The target is protein-L-isoaspartate O-methyltransferase from a Spirochaetota bacterium.

Target sequence: MKSLKKRKEEFIKFLQKNKIPKKVLDAFAAVNQQDFFDEIYEDRLYGQLPIPIGRGETSDEPLALARMIQYCGIKKDFHVLEIGTGSGYSTAVLAQLAKSVTTIEIDEELAVQAKQRFKKTGLSNIRIFHGDGTDIDESLGFFDAIIVLAGCKKRPLLLLHVAKPDSMIVFPMGPAHQQQIALMLNHRDDNVEGLYPVVFKEFCSFMPIIGIYG

Starting binder sequence: MSEIEKELSRMVVEGSSELEEALRKYKGELSEDFIEELFDLLKVQSKFKGLSKEEVEERRRRMKEALGR

Predicted structure:
């Protein structure tokens, strides 16, 4: 088995070959997968096999995750909302790019576990909440980008309540075996047309969201 | 998104008096997911336009009635 360092180098090269930009590559390079997954799955780290994270959930598909993060267009002064903390790995990567990350996890055990991992790794710009990410309000604040790491059957329109003007909402949309990465721009020029158009990108595969969008 | 779905969405955003009649006319052509999106859209727009809770509930009631719900 190749060393974790070697496997990580190959993982970053894989993302680079798939046109992931340097800014996002550097964020992935700054985070160690072994800090966010159970040690019994060490042989799967930086690979392409799904990693069980408990509660019937698995790790995100790596290339799709990287593309979704890229599409958020994150700048250093951004406050980012993530729906679906999971193991906390994606949250840690987002935290390398953004001023702050707020993340919401519906499963209490996963939320507690992720919180412990953020503390152990010294990540201080993350807020984690146990709750239903499809039922949130303005008390969380307003966000420059929103990323949903679970498949939606319809547009997550209620997230617009916490989206800043011109923010991007990035989410997987479609039937479970035909999801595509979807981009929804919070363009508030005028709502007279009644449209928040979605631009579809690459196919992807995410676990379905629990709640009104699943 | 079909032209019917775009027009209904616009009617919700604008608070059009023609919405209920349009819903009755096209309800057999609307998926459950799209119908749910219309109610989500009402909730989003009510917040942006500052509609009272009572006005939102009245609009929801009329939409449900038009859809046969």
């Amino acid at each position: 088995m190749k060393s974790l360092k070697k496997r990580k180098e190959e993982f970053i090269k894989f993302l680079q070959k798939n046109k992931i930009p340097k800014k996002v590559l550097d964020a992935f390079a700054a985070v160690n997968q072994q800090d966010f997954f159970d040690e019994i799955y060490e042989d799967r780290l930086y690979g392409q096999l799904p990693i069980p994270i408990g509660r019937g959930e698995t790790s995100d598909e790596p290339l799709a995750l990287a593309r979704m993060i890229q599409y958020c267009g994150i700048k250093k002064d951004f406050h980012v909302l993530e729906i679906g903390t999971g193991s906390g790995y994606s949250t840690a990567v987002l935290a390398q790019l953004a001023k702050s990350v707020t993340t919401i996890e519906i499963d209490e055990e996963l939320a507690v576990q992720a919180k412990q991992r953020f503390k152990k790794t010294g990540l201080s710009n993350i807020r984690i909440f146990h709750g239903d990410g499809t039922d949130i309000d303005e008390s969380l604040g307003f966000f420059d980008a929103i990323i949903v790491l679970a498949g939606c059957k319809k547009r997550p329109l209620l997230l617009l309540h916490v989206a800043k003007p011109d923010s991007m909402i990035v989410f997987p949309m479609g039937p479970a075996h035909q999801q595509q990465i979807a981009l929804m721009l919070n363009h508030r020029d005028d709502n007279v047309e009644g449209l928040y158009p979605v631009v579809f990108k690459e196919f992807c595969s995410f676990m379905p969201i629990i709640g009104i969008y699943g | 998104m079909s032209e019917i779905e775009k027009e209904l969405s616009r009617m919700v955003v604008e608070g059009s008096s023609e919405l209920e009649e349009a819903l009755r006319k096209y309800k057999g052509e609307l998926s459950e997911d799209f119908i749910e999106e219309l109610f989500d859209l009402l909730k989003v727009q009510s917040k942006f336009k500052g509609l009272s809770k009572e006005e939102v509930e009245e609009r929801r009631r009329r939409m449900k009635e038009a859809l046969g719900r």

Every structure and outcome here reflects a model's prediction of the interface, and none comes from an experiment.

## Variant 1

Q: The starting binder has no reliably placed contacts. Are Arg10→Ile and Glu14→Ile in helix 1, with Gln45→Tyr in helix 3, predicted to make it a weaker binder?

A: Yes, weaker. The model cannot place this variant either, so no contacts explain the decline. The start remains the parent sequence.

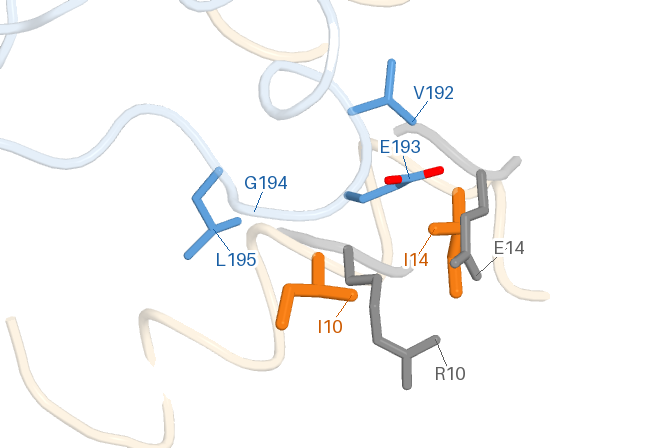
Arg10→Ile and Glu14→Ile with target residues Val192 to Leu195; old side chains are gray, new ones orange and target residues blue. In every panel, a dashed line is a polar contact in that particular model; the text counts only contacts that most of the models share.

## Variant 2

Q: Are Glu36→Leu, Glu37→Asp and Phe48→Leu, all in the binder's still unplaced helix 3, expected to enhance or reduce affinity?

A: They are expected to reduce it. The binding position stays uncertain, leaving the cause unclear, and the mutations are dropped.

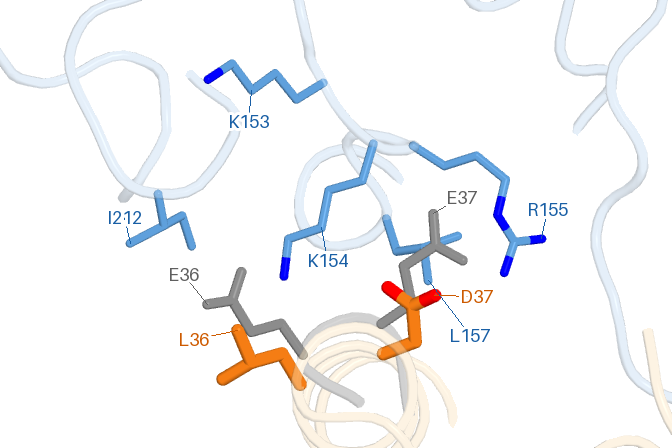
Glu36→Leu and Glu37→Asp with target Lys153, Lys154, Arg155 and Leu157.

## Variant 3

Q: Binder Asp33, in helix 3, has no established partner. How does predicted binding shift, if at all, with Asp33→Asn?

A: It shifts upward. The binder now takes a defined position, with Asn33 hydrogen bonding to the backbone of target Lys153. An amide can donate a hydrogen bond where a charged carboxylate cannot, which may help seat the helix against this loop. This variant becomes the parent sequence.

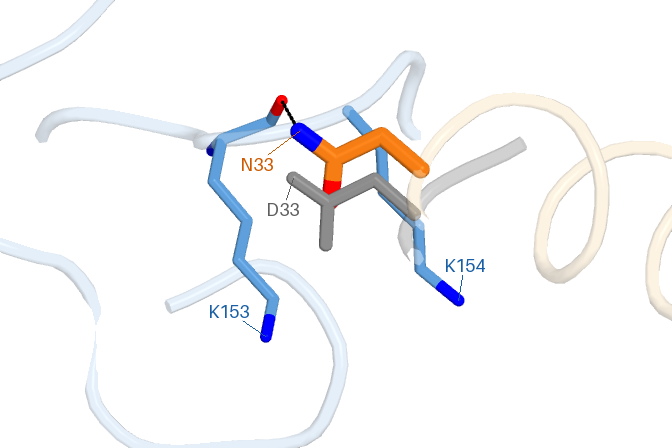
Asp33→Asn with target Lys153 and Lys154.

## Variant 4

Q: In helix 3, binder Glu37 lies against target Lys154, Arg155 and Leu157, forming both a salt bridge and a backbone hydrogen bond with Arg155. Binder Lys43 meets target Leu158, and binder Phe48 grazes target Leu160, Arg188 and Tyr196. Which direction does predicted binding move with Glu37→Ala, Lys43→Leu and Phe48→Tyr?

A: Sharply downward, and the binder loses its defined position. Alanine cannot make glutamate's polar bonds, a plausible cause, though the other mutations may contribute. The parent sequence stays.

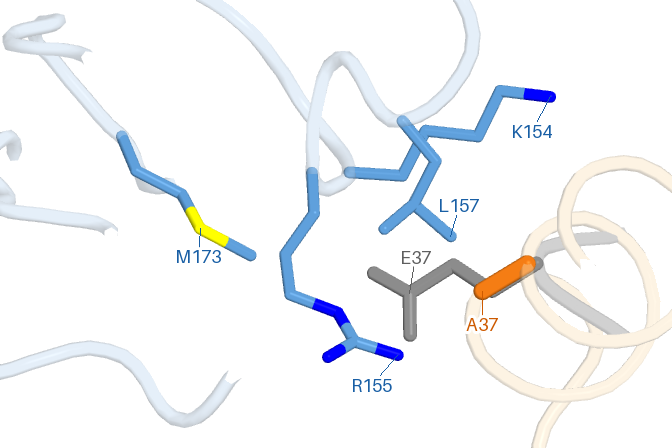
Glu37→Ala, overlaid on the parent's pose, with target Lys154, Arg155 and Leu157.

## Variant 5

Q: Is Glu37→Gln alone, at the binder residue paired with target Arg155, worth synthesizing for tighter binding?

A: No, it is predicted to bind far worse, with no dependable placement, and is discarded. Glutamine keeps glutamate's length and can still hydrogen bond, so the negative charge is probably essential beside target Lys154 and Arg155.

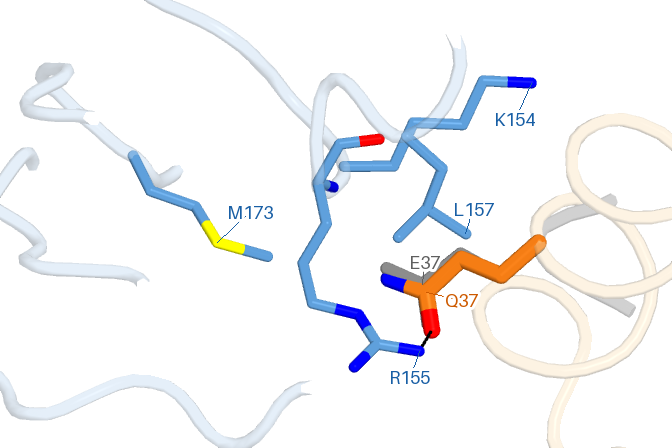
Glu37→Gln with target Lys154, Arg155 and Leu157.

## Variant 6

Q: Binder Lys6 in helix 1 rests on target Leu195, and binder Lys47 in helix 3 on target His161. If we introduce Lys6→Met and Lys47→Leu, should we expect improvement?

A: No, expect a decline. Leu47 still meets His161, but Met6 only brushes Leu195. The looser contact or the loss of positive charge could be responsible. Both lysines stay.

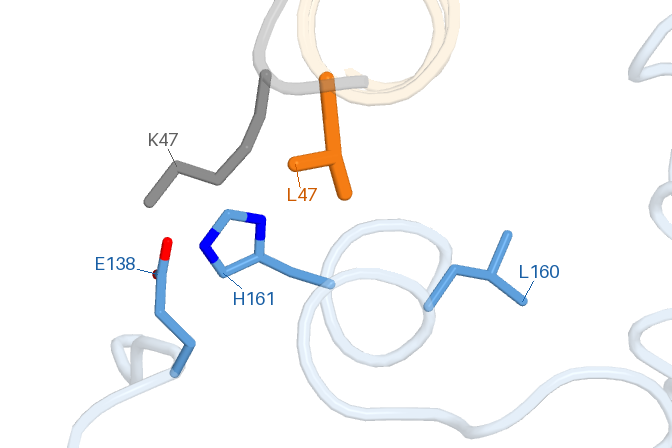
Lys47→Leu with target Glu138, Leu160 and His161.

## Variant 7

Q: Binder Met1, at the chain's tip, lightly touches target Arg155 and Leu195, while binder Ser9 in helix 1 skims target Gly194 and Leu195. Binder Phe48 grazes target Leu160, Arg188 and Tyr196. Are Met1→Tyr, Ser9→Leu and Phe48→Ser predicted to weaken binding?

A: Yes, greatly, and the model can no longer place the binder. Such faint original contacts do not explain so large a fall. None of the mutations is kept.

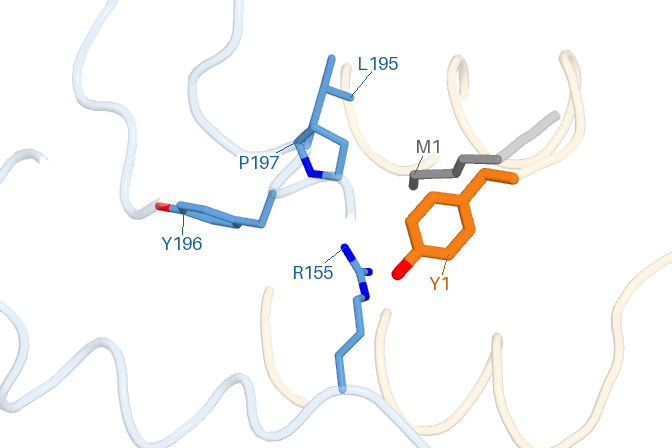
Met1→Tyr, overlaid on the parent's pose, with target Arg155, Leu195 and Tyr196.

## Variant 8

Q: Binder Asp40, in helix 3, forms a salt bridge with target Lys154 and sits against target Leu157 and Leu158. Is Asp40→Tyr expected to enhance or reduce affinity?

A: It is expected to reduce it severely, leaving no settled binding position. A ring might seem suited to the leucines, but it gives up the salt bridge and may be too bulky. Asp40 stays.

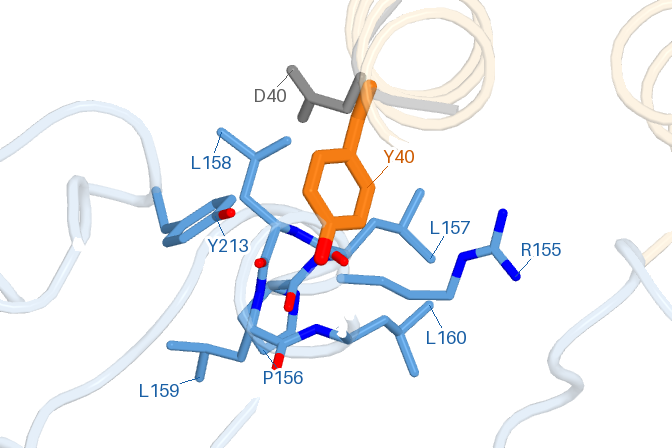
Asp40→Tyr, overlaid on the parent's pose, with target Arg155, Leu157 and Leu158.

## Variant 9

Q: Binder Lys6 contacts target Leu195. In helix 3, binder Glu36 forms a salt bridge with target Lys154, and binder Leu41 leans on target Tyr196. How does predicted binding shift with Lys6→Phe, Glu36→Asp and Leu41→Pro?

A: It shifts far downward, and the placement becomes unreliable. Proline probably disrupts the main binding helix, and the shorter aspartate may reach Lys154 poorly, but the effects cannot be separated. The parent sequence stays.

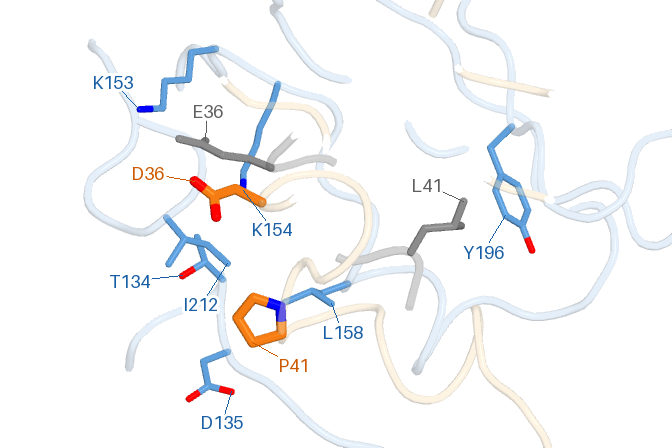
Leu41→Pro and Glu36→Asp, overlaid on the parent's pose, with target Lys154, Leu158 and Tyr196.

## Variant 10

Q: Binder Asn33 bonds to the backbone of target Lys153, binder Leu41 contacts target Tyr196, and binder Phe48 brushes that same tyrosine and its surroundings. Which direction does predicted binding move with Asn33→Trp, Leu41→Ser and Phe48→Val?

A: Steeply downward, with no clear docking position. Losing the amide at 33 and the nonpolar bulk at 41 could each hurt. The variant is dropped.

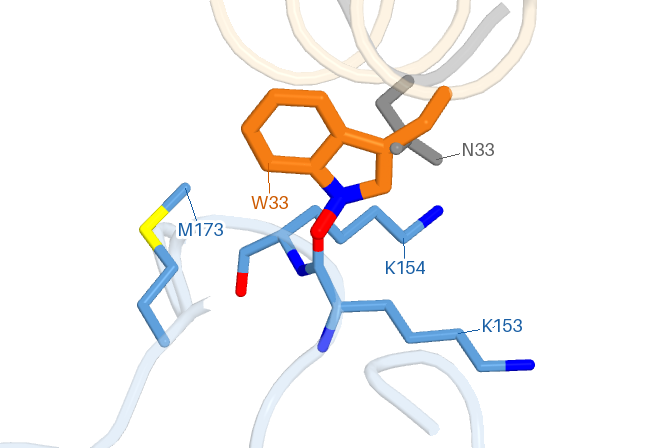
Asn33→Trp with target Lys153 and Lys154.

## Variant 11

Q: Binder Glu37 and Asp40 pair with target Arg155 and Lys154 respectively, while binder Phe48 makes only glancing contacts. Is a variant with Glu37→Arg, Asp40→Asn and Phe48→Met worth synthesizing for tighter binding?

A: No, it is predicted to bind much worse and cannot be placed reliably. Reversing one charge and removing another probably turns attraction to this basic loop into repulsion. The parent sequence stays.

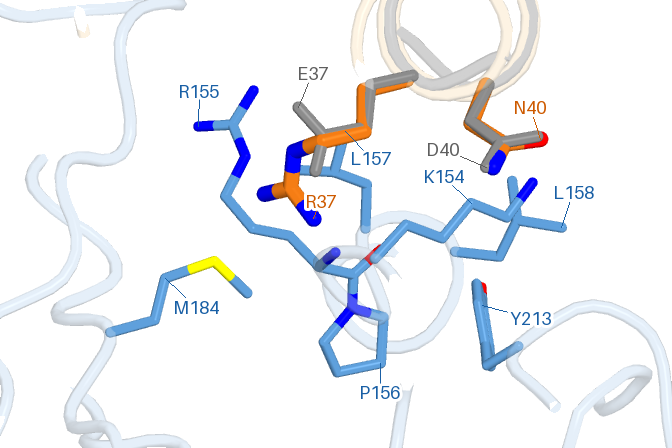
Glu37→Arg and Asp40→Asn, overlaid on the parent's pose, with target Lys154, Arg155, Leu157 and Leu158.

## Variant 12

Q: Binder Arg10, in helix 1, lies against target Leu195. If we introduce Arg10→Tyr, should we expect improvement?

A: No, expect a large decline and an uncertain binding position. A rigid ring may fit this loop less well than a flexible, charged chain, though the contacts do not settle the cause. Arg10 stays.

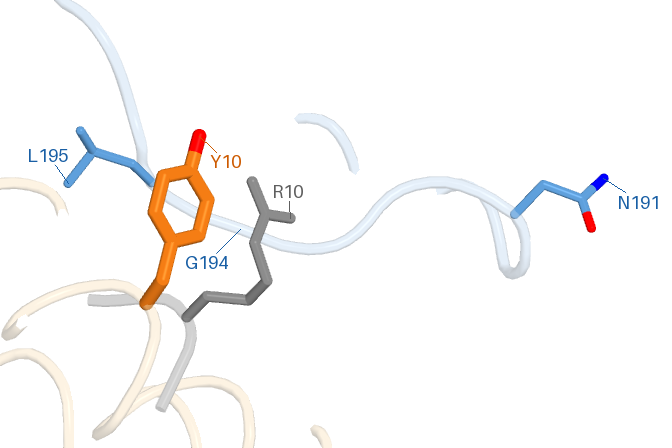
Arg10→Tyr with target Asn191, Gly194 and Leu195.

## Variant 13

Q: Binder Ser9 skims target Gly194 and Leu195, binder Val13 rests on that glycine, and binder Phe34 in helix 3 has no consistent partner. Are Ser9→Glu, Val13→Ala and Phe34→Tyr predicted to weaken binding?

A: No, they are predicted to strengthen it. Glu9 forms a salt bridge with target Arg155, Ala13 lightly touches target Glu193 and Gly194, and Tyr34 brushes Arg155. Binder Gln45 also gains a hydrogen bond to target Tyr196. Tying helix 1 to the basic loop is a plausible reason, although no mutation is isolated. All three enter the parent sequence.

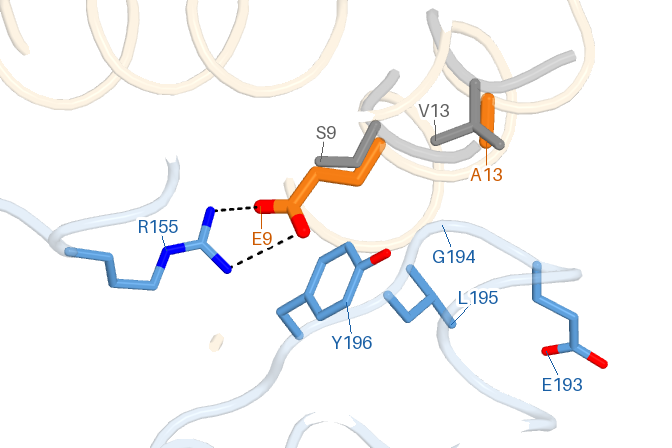
Ser9→Glu and Val13→Ala with target Arg155, Glu193, Gly194 and Leu195.

## Variant 14

Q: Binder Phe48 now contacts target Asn191, while binder Lys53 and Val56 in helix 4 have no lasting target contacts. Are Phe48→Gln, Lys53→Gln and Val56→Tyr expected to enhance or reduce affinity?

A: They are expected to enhance it, and all are carried forward. Gln48 just reaches target Tyr196, the helix 4 positions still lack partners, and binder Val44 loses contact with target Leu157. These contacts do not account for the gain.

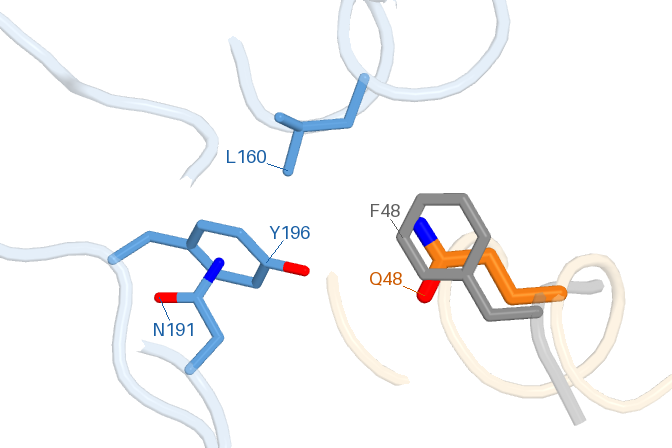
Phe48→Gln with target Leu160, Asn191 and Tyr196.

## Variant 15

Q: Binder Glu37 still contacts target Lys154, Arg155 and Leu157, bonding to both the side chain and backbone of Arg155. How does predicted binding shift with Glu37→Asp alone?

A: It shifts far downward. Asp37 keeps the salt bridge and the Leu157 contact, but loses the backbone hydrogen bond and the close fit against Lys154 and Arg155. Taken with the glutamine result, this suggests the position needs both charge and reach. Glu37 stays.

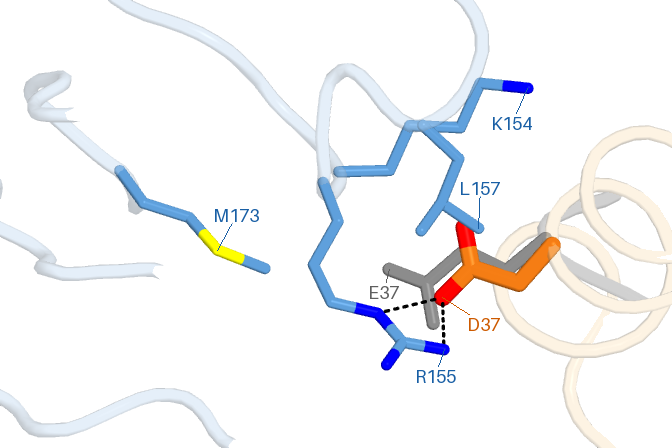
Glu37→Asp with target Lys154, Arg155 and Leu157.

## Variant 16

Q: Binder Lys6 now only grazes target Leu195, binder Glu9 pairs with target Arg155, and binder Met63 in helix 4 has no regular partner. Which direction does predicted binding move with Lys6→Arg, Glu9→Val and Met63→Ile?

A: Strongly downward. Arg6 brushes target Glu193, Val9 settles against Leu195, and Ile63 remains without a partner. The new nonpolar contact probably cannot replace the lost salt bridge, though the other mutations may matter. The parent sequence stays.

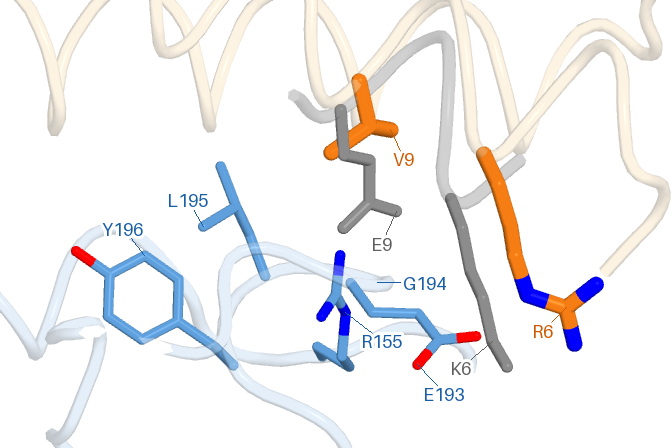
Glu9→Val and Lys6→Arg with target Arg155, Glu193 and Leu195.

## Variant 17

Q: Binder Lys25 in helix 2 makes no persistent target contact, and binder Gln45 now only skims target Tyr196. Is a variant with Lys25→Arg and Gln45→Ile worth synthesizing for tighter binding?

A: Yes, likely so, as predicted binding improves. Ile45 nestles against target Arg188, perhaps using the nonpolar stretch of its side chain, and binder Lys6 gains contact with target Glu193. Arg25 has no partner, but a contribution from it cannot be excluded. Both mutations are kept.

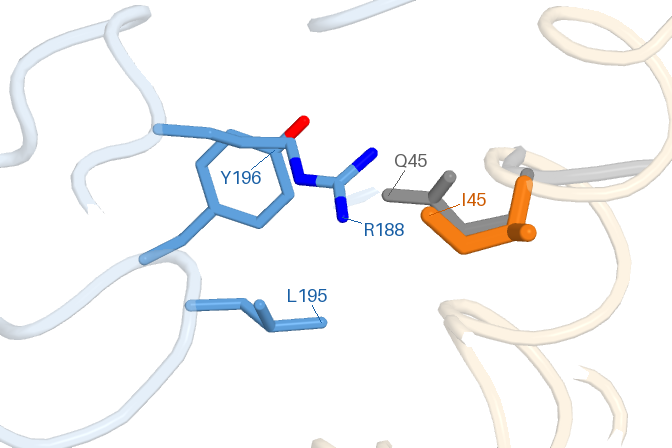
Gln45→Ile with target Arg188, Leu195 and Tyr196.

## The resulting design

Variant 17 is the best design overall, with a confidently modelled interface and far better predicted binding than the start.

Final binder sequence: MSEIEKELERMVAEGSSELEEALRRYKGELSENYIEELFDLLKVISKQKGLSQEEYEERRRRMKEALGR

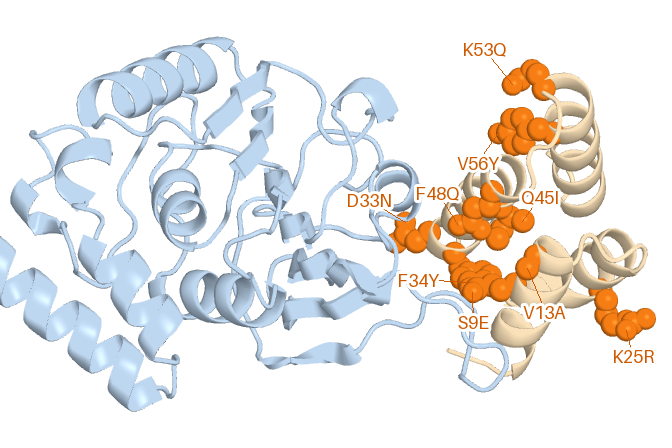
The final complex, with the target pale blue, the binder pale orange and side chains that differ from the start as orange spheres.

## What this target wants

Above all, the predictions favor acidic side chains facing the target's basic loop. Binder Glu36 and Asp40 pair with target Lys154, and binder Glu9 and Glu37 with target Arg155. Position 37 appears to need glutamate specifically, while asparagine is preferred to aspartate at 33, where it bonds to the backbone of target Lys153.

Beside this loop, the modelled interface uses small to medium nonpolar side chains. Binder Ala13 and Leu41 meet target Leu195, with Leu41 also on target Tyr196. Binder Val44 covers target Leu158, Leu160 and His161, and binder Ile45 meets target Arg188. Polar residues complete the site: binder Lys6 and Lys47 form salt bridges with target Glu193 and Glu138 respectively, binder Lys43 rests on target Leu158, and binder Gln48 hydrogen bonds to target Tyr196. Most of these preferences are not tested singly.

The predictions argue most clearly against neutralizing or shortening binder Glu37, and against tyrosine at 10 or 40. Less directly, they disfavor proline within helix 3 and nonpolar replacements for binder Lys6, Glu9 or Lys47.